Designing a minibinder against an AMP-binding enzyme C-terminal domain

The target was an AMP-binding enzyme C-terminal domain-containing protein from Actinomycetes. Its binding site combined a helical surface, carrying both charged and small nonpolar side chains, with neighbouring strand residues.

Target sequence: MGEMINSGGLKISPAELETVIAQVPGVIEVAVVPVPDAKFGETSAAVVHVDGDLAPADLVAYCNERLADYKVPRYVVTHDGPLPRMASGKIAKRDLRAVCADAPERFPKVR

Starting binder, 93 residues: SYNIKKTVEATKVKETDKIIRFEATYTDKNGKTVRVTAVVLNDGAIALWKNGSVVVGYLIKREDDTAVFRSENTGEYVIIEVKSDDTVTLKLN

Folding the sequences together gives this model.
């Protein structure tokens, strides 16, 4: 379970972020994964399945009120439908990490 | 065989200690340009992007200049064959 994200030498717990983000109105489920970053080594992406419309800026604002600045995700990725799962029923975070490895080229930073 | 339906030549456009990015384009039967991006991760994963969709696969076989990746979600294969220093063939089923 050593899945801490190391952003510029600062450790970010995906589980802490997921707990906070799961409370955002409209978020059905969330997975937080590392994203390669030229400046920080890694940063974080929140991959979310939402009910209705959720602006990534609203998710970021929610996180800013509850988390230290360095923990706030730099990418918010809205997934079409339920997040992929392994046969065990767990969210397939390894798949989502591979999807988000290209985030600097595919998604704008939200902060 | 892996029932390959499309073969394209892709060029390495980025390489870091964590990823290698290959890009290709081809023209489909309707005359539309299709962009393909293969992002190979250092842990043996591949993310294959085509028209905004992504297929994630994992290395199942490596032999000579050929690597075969398989998606557990879709059963699809992505095959990379090295052609030159910066060029690979992507074979897609």
């Amino acid at each position: 379970m050593g899945e801490m994200i190391n952003s510029g030498g600062l450790k970010i717990s995906p589980a802490e972020l997921e707990t906070v983000i799961a409370q955002v109105p409209g978020v059905i489920e969330v997975a937080v994964v590392p994203v390669p970053d030229a400046k920080f080594g890694e940063t974080s992406a929140a991959v979310v399945h939402v009910d209705g419309d959720l602006a990534p800026a609203d998710l970021v604002a929610y996180c800013n009120e509850r988390l230290a600045d360095y923990k706030v995700p730099r990418y918010v990725v809205t997934h079409d439908g339920p997040l992929p799962r392994m046969a065990s029923g767990k969210i397939a975070k390894r798949d989502l990490r591979a999807v988000c490895a290209d985030a600097p080229e595919r998604f704008p930073k939200v902060r | 065989s892996y029932n390959i339906k499309k073969t394209v030549e892709a060029t390495k456009v980025k390489e870091t200690d964590k990823i290698i990015r290959f890009e290709a384009t081809y023209t489909d039967k309707n005359g539309k340009t299709v962009r393909v991006t293969a992002v190979v991760l250092n842990d043996g994963a591949i993310a294959l992007w085509k028209n905004g969709s992504v297929v994630v696969g994992y290395l199942i076989k490596r032999e000579d200049d050929t690597a075969v990746f398989r998606s557990e979600n879709t059963g699809e294969y992505v095959i990379i064959e090295v052609k030159s220093d910066d060029t690979v063939t992507l074979k897609l089923n």

All structures and binding effects described here came from computational prediction, not laboratory testing.

The starting binder laid its strands against the target's helical residues from R94 to R106, while a loop reached target P36. Each variant was built on, and compared with, the best design so far, called the current lead. Substitutions always refer to the binder.

1. The first variant was K18W/I19Y. Loop residue K18 had rested on target P36, while I19, on strand 2, had only grazed target A101. In the presence of K18W/I19Y, predicted binding was enhanced, and this became the current lead. W18 spread over target P34, V35, P36 and R97, and Y19 lay against target A101 and D102. The broad rings probably covered surface that the slimmer side chains had left open, although their separate contributions were not resolved here.

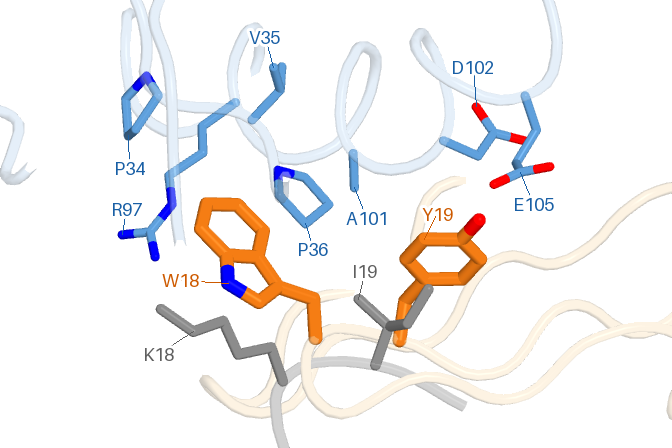
K18W/I19Y near target P34, V35, P36, R97, A101, D102 and E105, with old side chains in gray, new ones in orange and target residues in blue. These views use one predicted model apiece and draw its polar contacts as dashes; the text counts only contacts that most of the models share.

2. Next came K14T/W49R. On strand 1, K14 had touched target E105, and on strand 4, W49 had touched target V99. Carrying K14T/W49R, the binder was predicted to bind better, and both substitutions were kept. T14 hydrogen-bonded to target E105, while R49 hydrogen-bonded to the backbone of target V99 and lay against target R106. The added hydrogen bonds may have outweighed any repulsion between the arginines, but neither substitution could be credited alone.

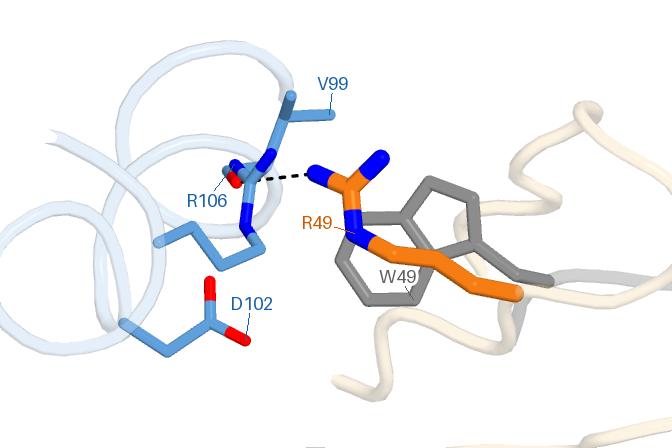
W49R with target V99, D102 and R106.

3. W18N/V56I changed the loop and strand 5. W18 by now covered target P34, V35, P36, E42 and R97, and V56 touched target D95. Under this variant, the modelled interaction was strongly disfavoured. N18 retained only target P36, whereas I56 extended to target A98 and V99. Losing the tryptophan's broad coverage was the likelier cause, though the pairing left this uncertain.

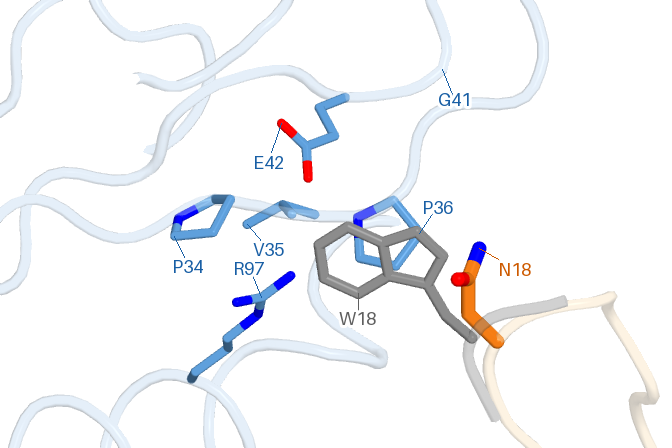
W18N with target P34, V35, P36, G41, E42 and R97.

4. R21H replaced a strand 2 arginine that had formed salt bridges with target D102 and E105. Against the current lead, predicted binding was about equivalent, and the arginine stayed. H21 hydrogen-bonded to target E105, and binder Y19 gained packing against that same glutamate. The salt bridges therefore seemed dispensable when other contacts took their place.

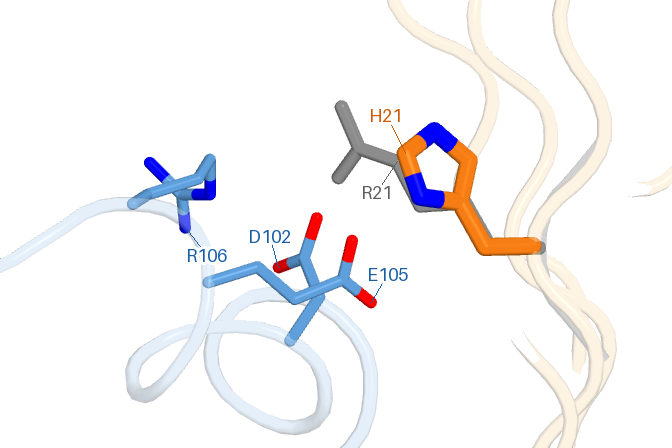
R21H with target D102, E105 and R106.

5. Y19R/R21K altered two strand 2 positions. Y19 had contacted target P36, A101 and D102 and hydrogen-bonded to E105, while R21 had bridged to target D102 and E105. This form of the binder was predicted to grip much less tightly. K21 preserved those salt bridges, and R19 made its own to target E105, but R19 lacked the packing on D102, and binder T14 lost hold of E105. Extra charge pairing apparently could not replace the arrangement around the tyrosine.

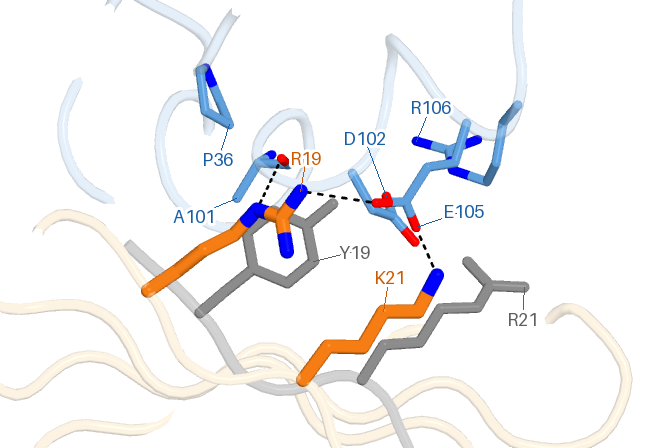
Y19R/R21K with target P36, A101, D102, E105 and R106.

6. In T14K/Y58R, the threonine being replaced had hydrogen-bonded to target E105. Y58, on strand 5, had leaned on target R94 and hydrogen-bonded to both the side chain and backbone of target D95. With these substitutions, computed binding was greatly diminished. K14 and R58 formed salt bridges with target E105 and D95, respectively, but the original hydrogen bonds disappeared, as did that from binder Y19 to E105. Exposed salt bridges compete with water and may have been a poor exchange.

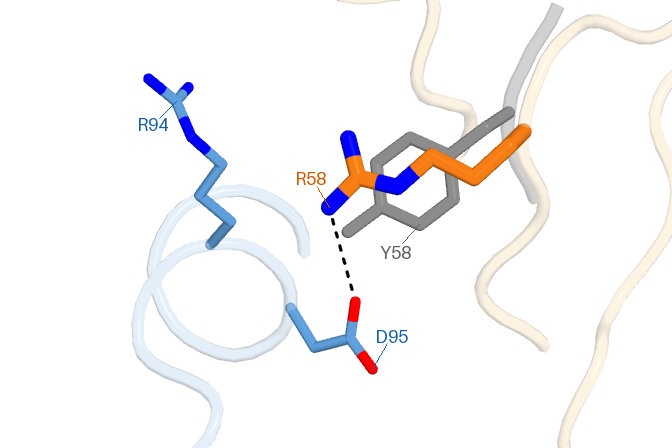
Y58R with target R94 and D95.

7. Y19H changed only the tyrosine that spanned target P36, A101, D102 and E105. Carrying it, the binder was expected to bind far worse than the current lead. H19 scarcely reached any of those residues, and binder T14 again let go of target E105. This isolated substitution suggested that a ring alone was insufficient, and that tyrosine's length and hydroxyl suited the site.

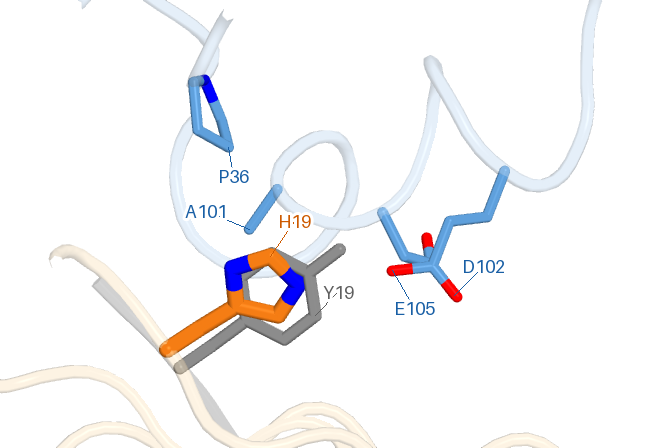
Y19H with target P36, A101, D102 and E105.

8. Y58E replaced the tyrosine that packed against target R94 and hydrogen-bonded to target D95. Under this variant, the predicted interaction was disfavoured. E58 formed a salt bridge with target R94 but brought negative charge close to D95, and the hydrogen bonds were lost. Beside oppositely charged neighbours, a neutral tyrosine could probably engage both without repelling either.

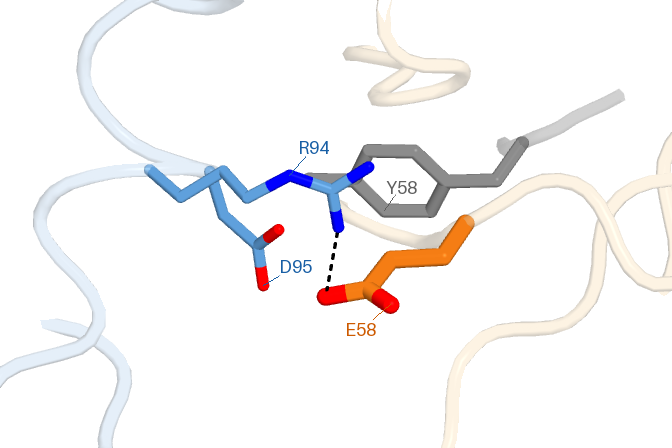
Y58E with target R94 and D95.

9. L41F/A47Q altered strands 3 and 4. L41 had sat on target A98 and A101, and A47 had just brushed target A98 and V99. Relative to the current lead, predicted binding was far weaker. No reliable binding arrangement emerged, so new contacts could not be assigned. Larger side chains may have crowded this close approach to the helix, but either substitution could have been responsible.

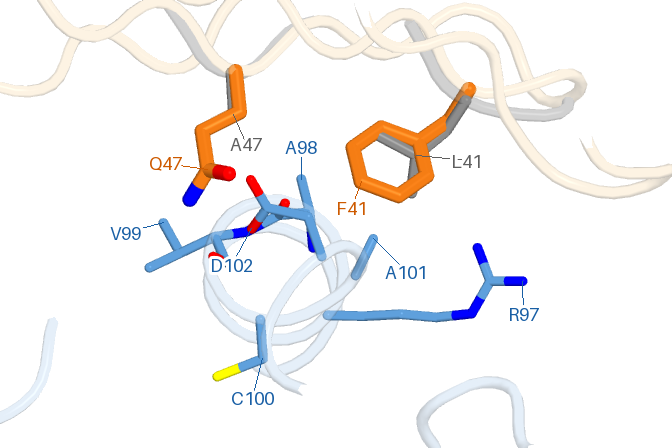
L41F/A47Q laid onto the earlier design's pose, with target R97, A98, V99, C100, A101 and D102.

10. W18Y exchanged one aromatic residue for another where the tryptophan had covered target P34, V35, P36, E42 and R97. The W18Y form was predicted to grip less tightly. Y18 touched target P36, R97 and A101 and hydrogen-bonded to R97, but no longer reached P34, V35 or E42. Coverage of the target's strand residues by the larger ring system seemed worth more than the new hydrogen bond.

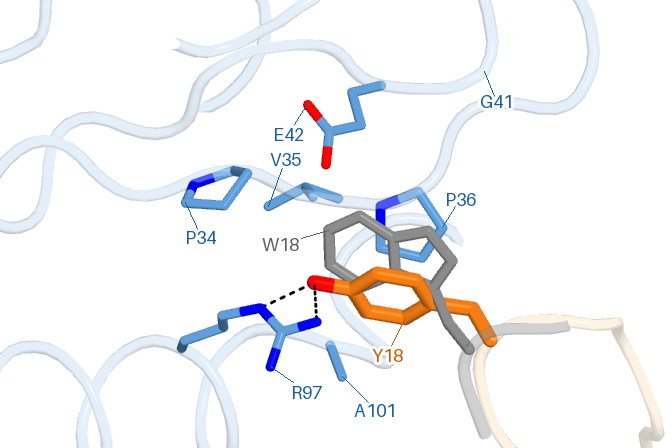
W18Y with target P34, V35, P36, G41, E42, R97 and A101.

11. R49F/Y58R replaced the arginine that contacted target R106 and the V99 backbone, along with the tyrosine at target R94 and D95. In their presence, modelled binding was sharply diminished. F49 packed on target V99 but could not donate a side-chain hydrogen bond. R58 paired with target D95 while sitting near the like-charged R94. Lost hydrogen bonds at either position, or that repulsion, could have contributed.

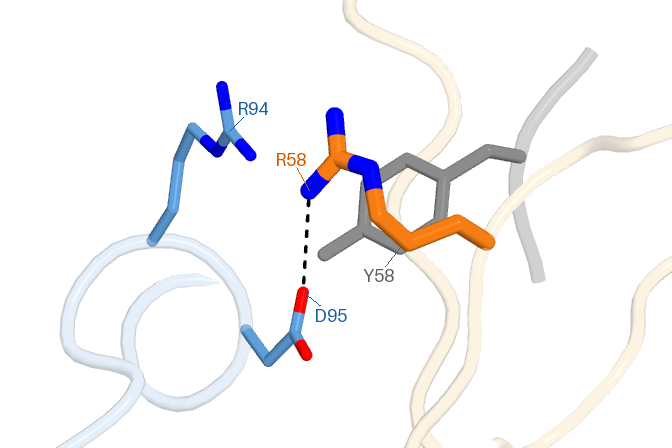
Y58R with target R94 and D95.

12. Y19A/R21E changed the tyrosine lying across target P36, A101, D102 and E105 and the arginine paired with the latter two. Carrying both substitutions, the binder was predicted to bind far worse. Its placement was too uncertain for contacts to be read. Removing the ring while introducing an acid beside target carboxylates plausibly cost both packing and charge complementarity.

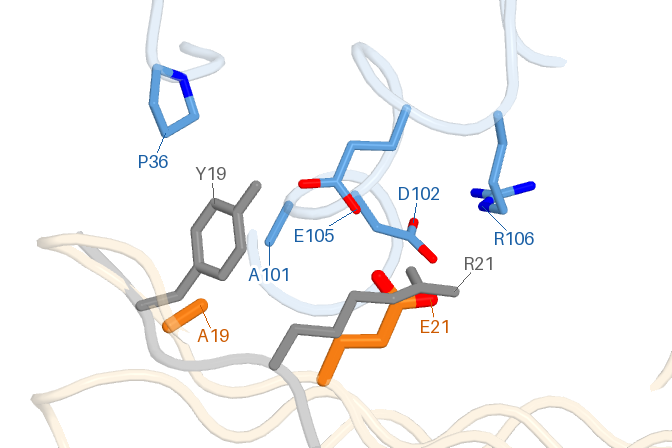
Y19A/R21E with target P36, A101, D102, E105 and R106.

13. L41I/D43Y involved the leucine on target A98 and A101 and a nearby loop aspartate. D43 had formed salt bridges with target R94 and R97, plus a backbone hydrogen bond to R94. Under this variant, the computed interaction was heavily disfavoured, and no dependable pose was found. Removing the arginines' acidic partner was a plausible cause, although an effect of isoleucine's branching could not be excluded.

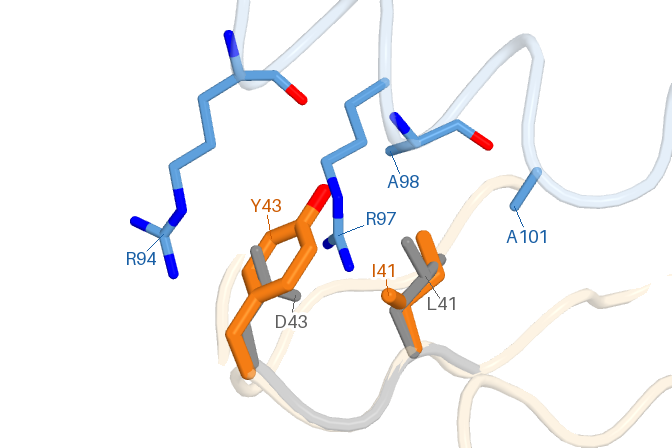
L41I/D43Y laid onto the earlier design's pose, with target R94, R97, A98 and A101.

14. L41T changed only the leucine resting on target A98 and A101. Compared with the current lead, predicted binding was stronger, and the substitution was carried forward. T41 itself touched only target A98, but binder N42 gained a hydrogen bond to target R97, binder A47 met target A98, and binder Y19 packed on target E105. Threonine's own contacts did not explain the gain; its smaller size may have let its neighbours settle closer.

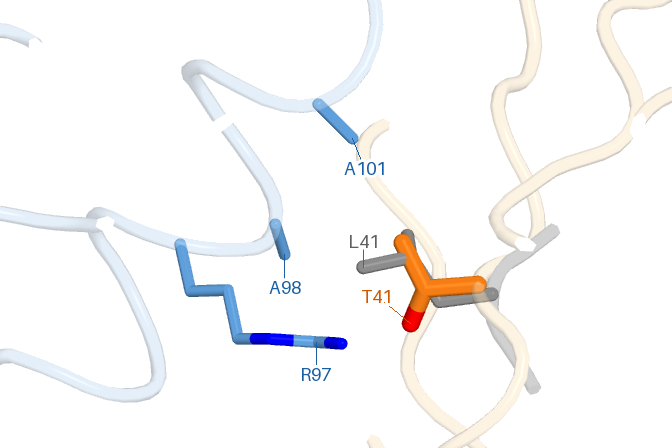
L41T with target R97, A98 and A101.

15. W18E put an acid in place of the tryptophan covering target P34, V35, P36, E42 and R97. This form was expected to grip far less tightly than the new lead. E18 kept only target P36, and binder N42 and D43 lost their hydrogen bonds to target R97 and R94, respectively. As with asparagine and tyrosine here, reduced coverage of the target's strand residues was the likely cost.

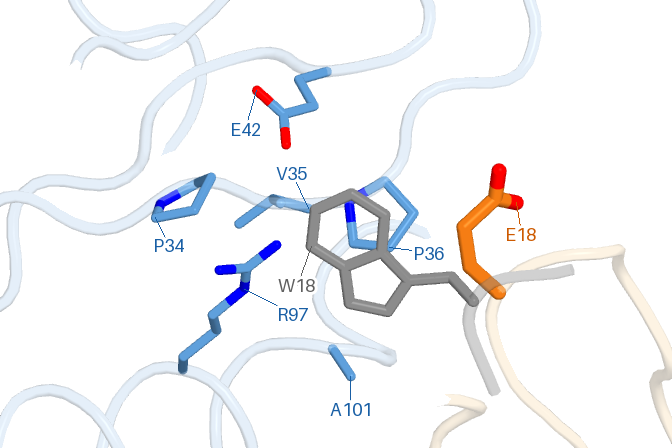
W18E with target P34, V35, P36, E42, R97 and A101.

16. Y19F/Y58R replaced two tyrosines, the first contacting target P36, A101, D102 and E105, the second target R94 and D95. With this pair, predicted binding was greatly diminished. F19, lacking the hydroxyl, kept only target A101 and D102, and R58 again paired with target D95 close to the positive R94. The tyrosines' hydrogen bonds probably mattered, but because Y58R had appeared in other weakened variants, the cost of Y19F itself remained unknown.

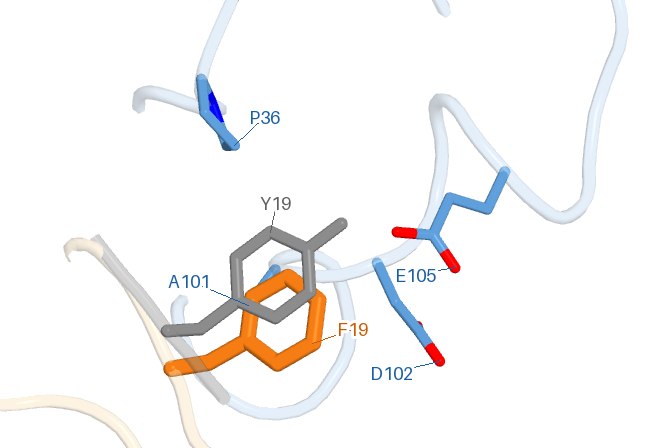
Y19F with target P36, A101, D102 and E105.

17. R21E/A45I changed the arginine bridging to target D102 and E105 and a strand 4 alanine that lightly touched target A98. Carrying these, the binder was predicted to bind much worse than the current lead. I45 packed on target R94 and A98, while E21 faced the negative charges of target D102 and E105. Repulsion would explain why histidine had been tolerated here, although crowding by I45 could also have contributed.

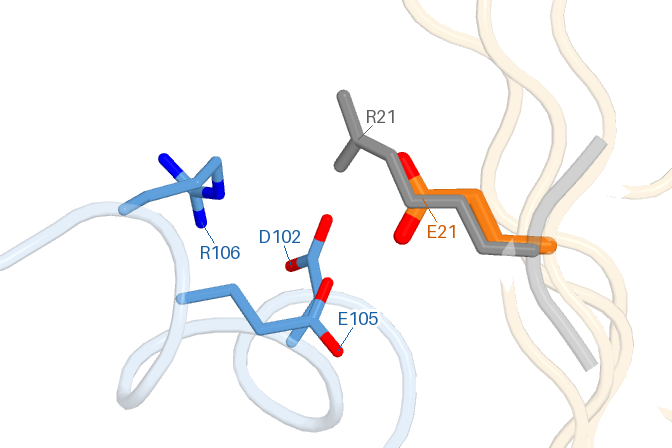
R21E with target D102, E105 and R106.

The best design overall was variant 14, which carried K14T/K18W/I19Y/L41T/W49R. It was predicted to bind far better than the starting design, with a confidently modelled interface.

Final sequence: SYNIKKTVEATKVTETDWYIRFEATYTDKNGKTVRVTAVVTNDGAIALRKNGSVVVGYLIKREDDTAVFRSENTGEYVIIEVKSDDTVTLKLN

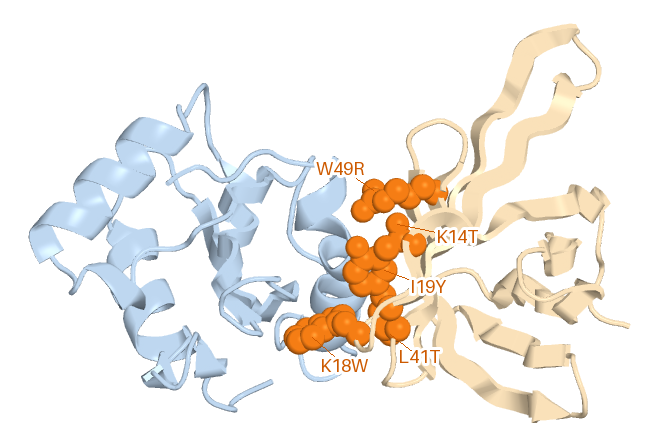
The final complex, with the target in pale blue, the binder in pale orange and side chains that differ from the start as orange spheres.

For this target, the predictions favoured an interface carried by three binder aromatics: a broad tryptophan at 18 over the target's P34 to P36 stretch, a tyrosine at 19 reaching from target P36 to E105, and a neutral, hydrogen-bonding tyrosine at 58 beside target R94 and D95. They also favoured a small threonine at binder position 41, facing target A98. With less certainty, they supported the hydrogen-bond donors T14 and R49 as a pair, an acid at 43 facing target R94 and R97, and arginine or histidine at 21 near target E105. They argued against smaller side chains at 18 or 19 and against trading either tyrosine for a charged residue. On the evidence of paired substitutions only, they also discouraged an acid at 21 and added bulk against target A98.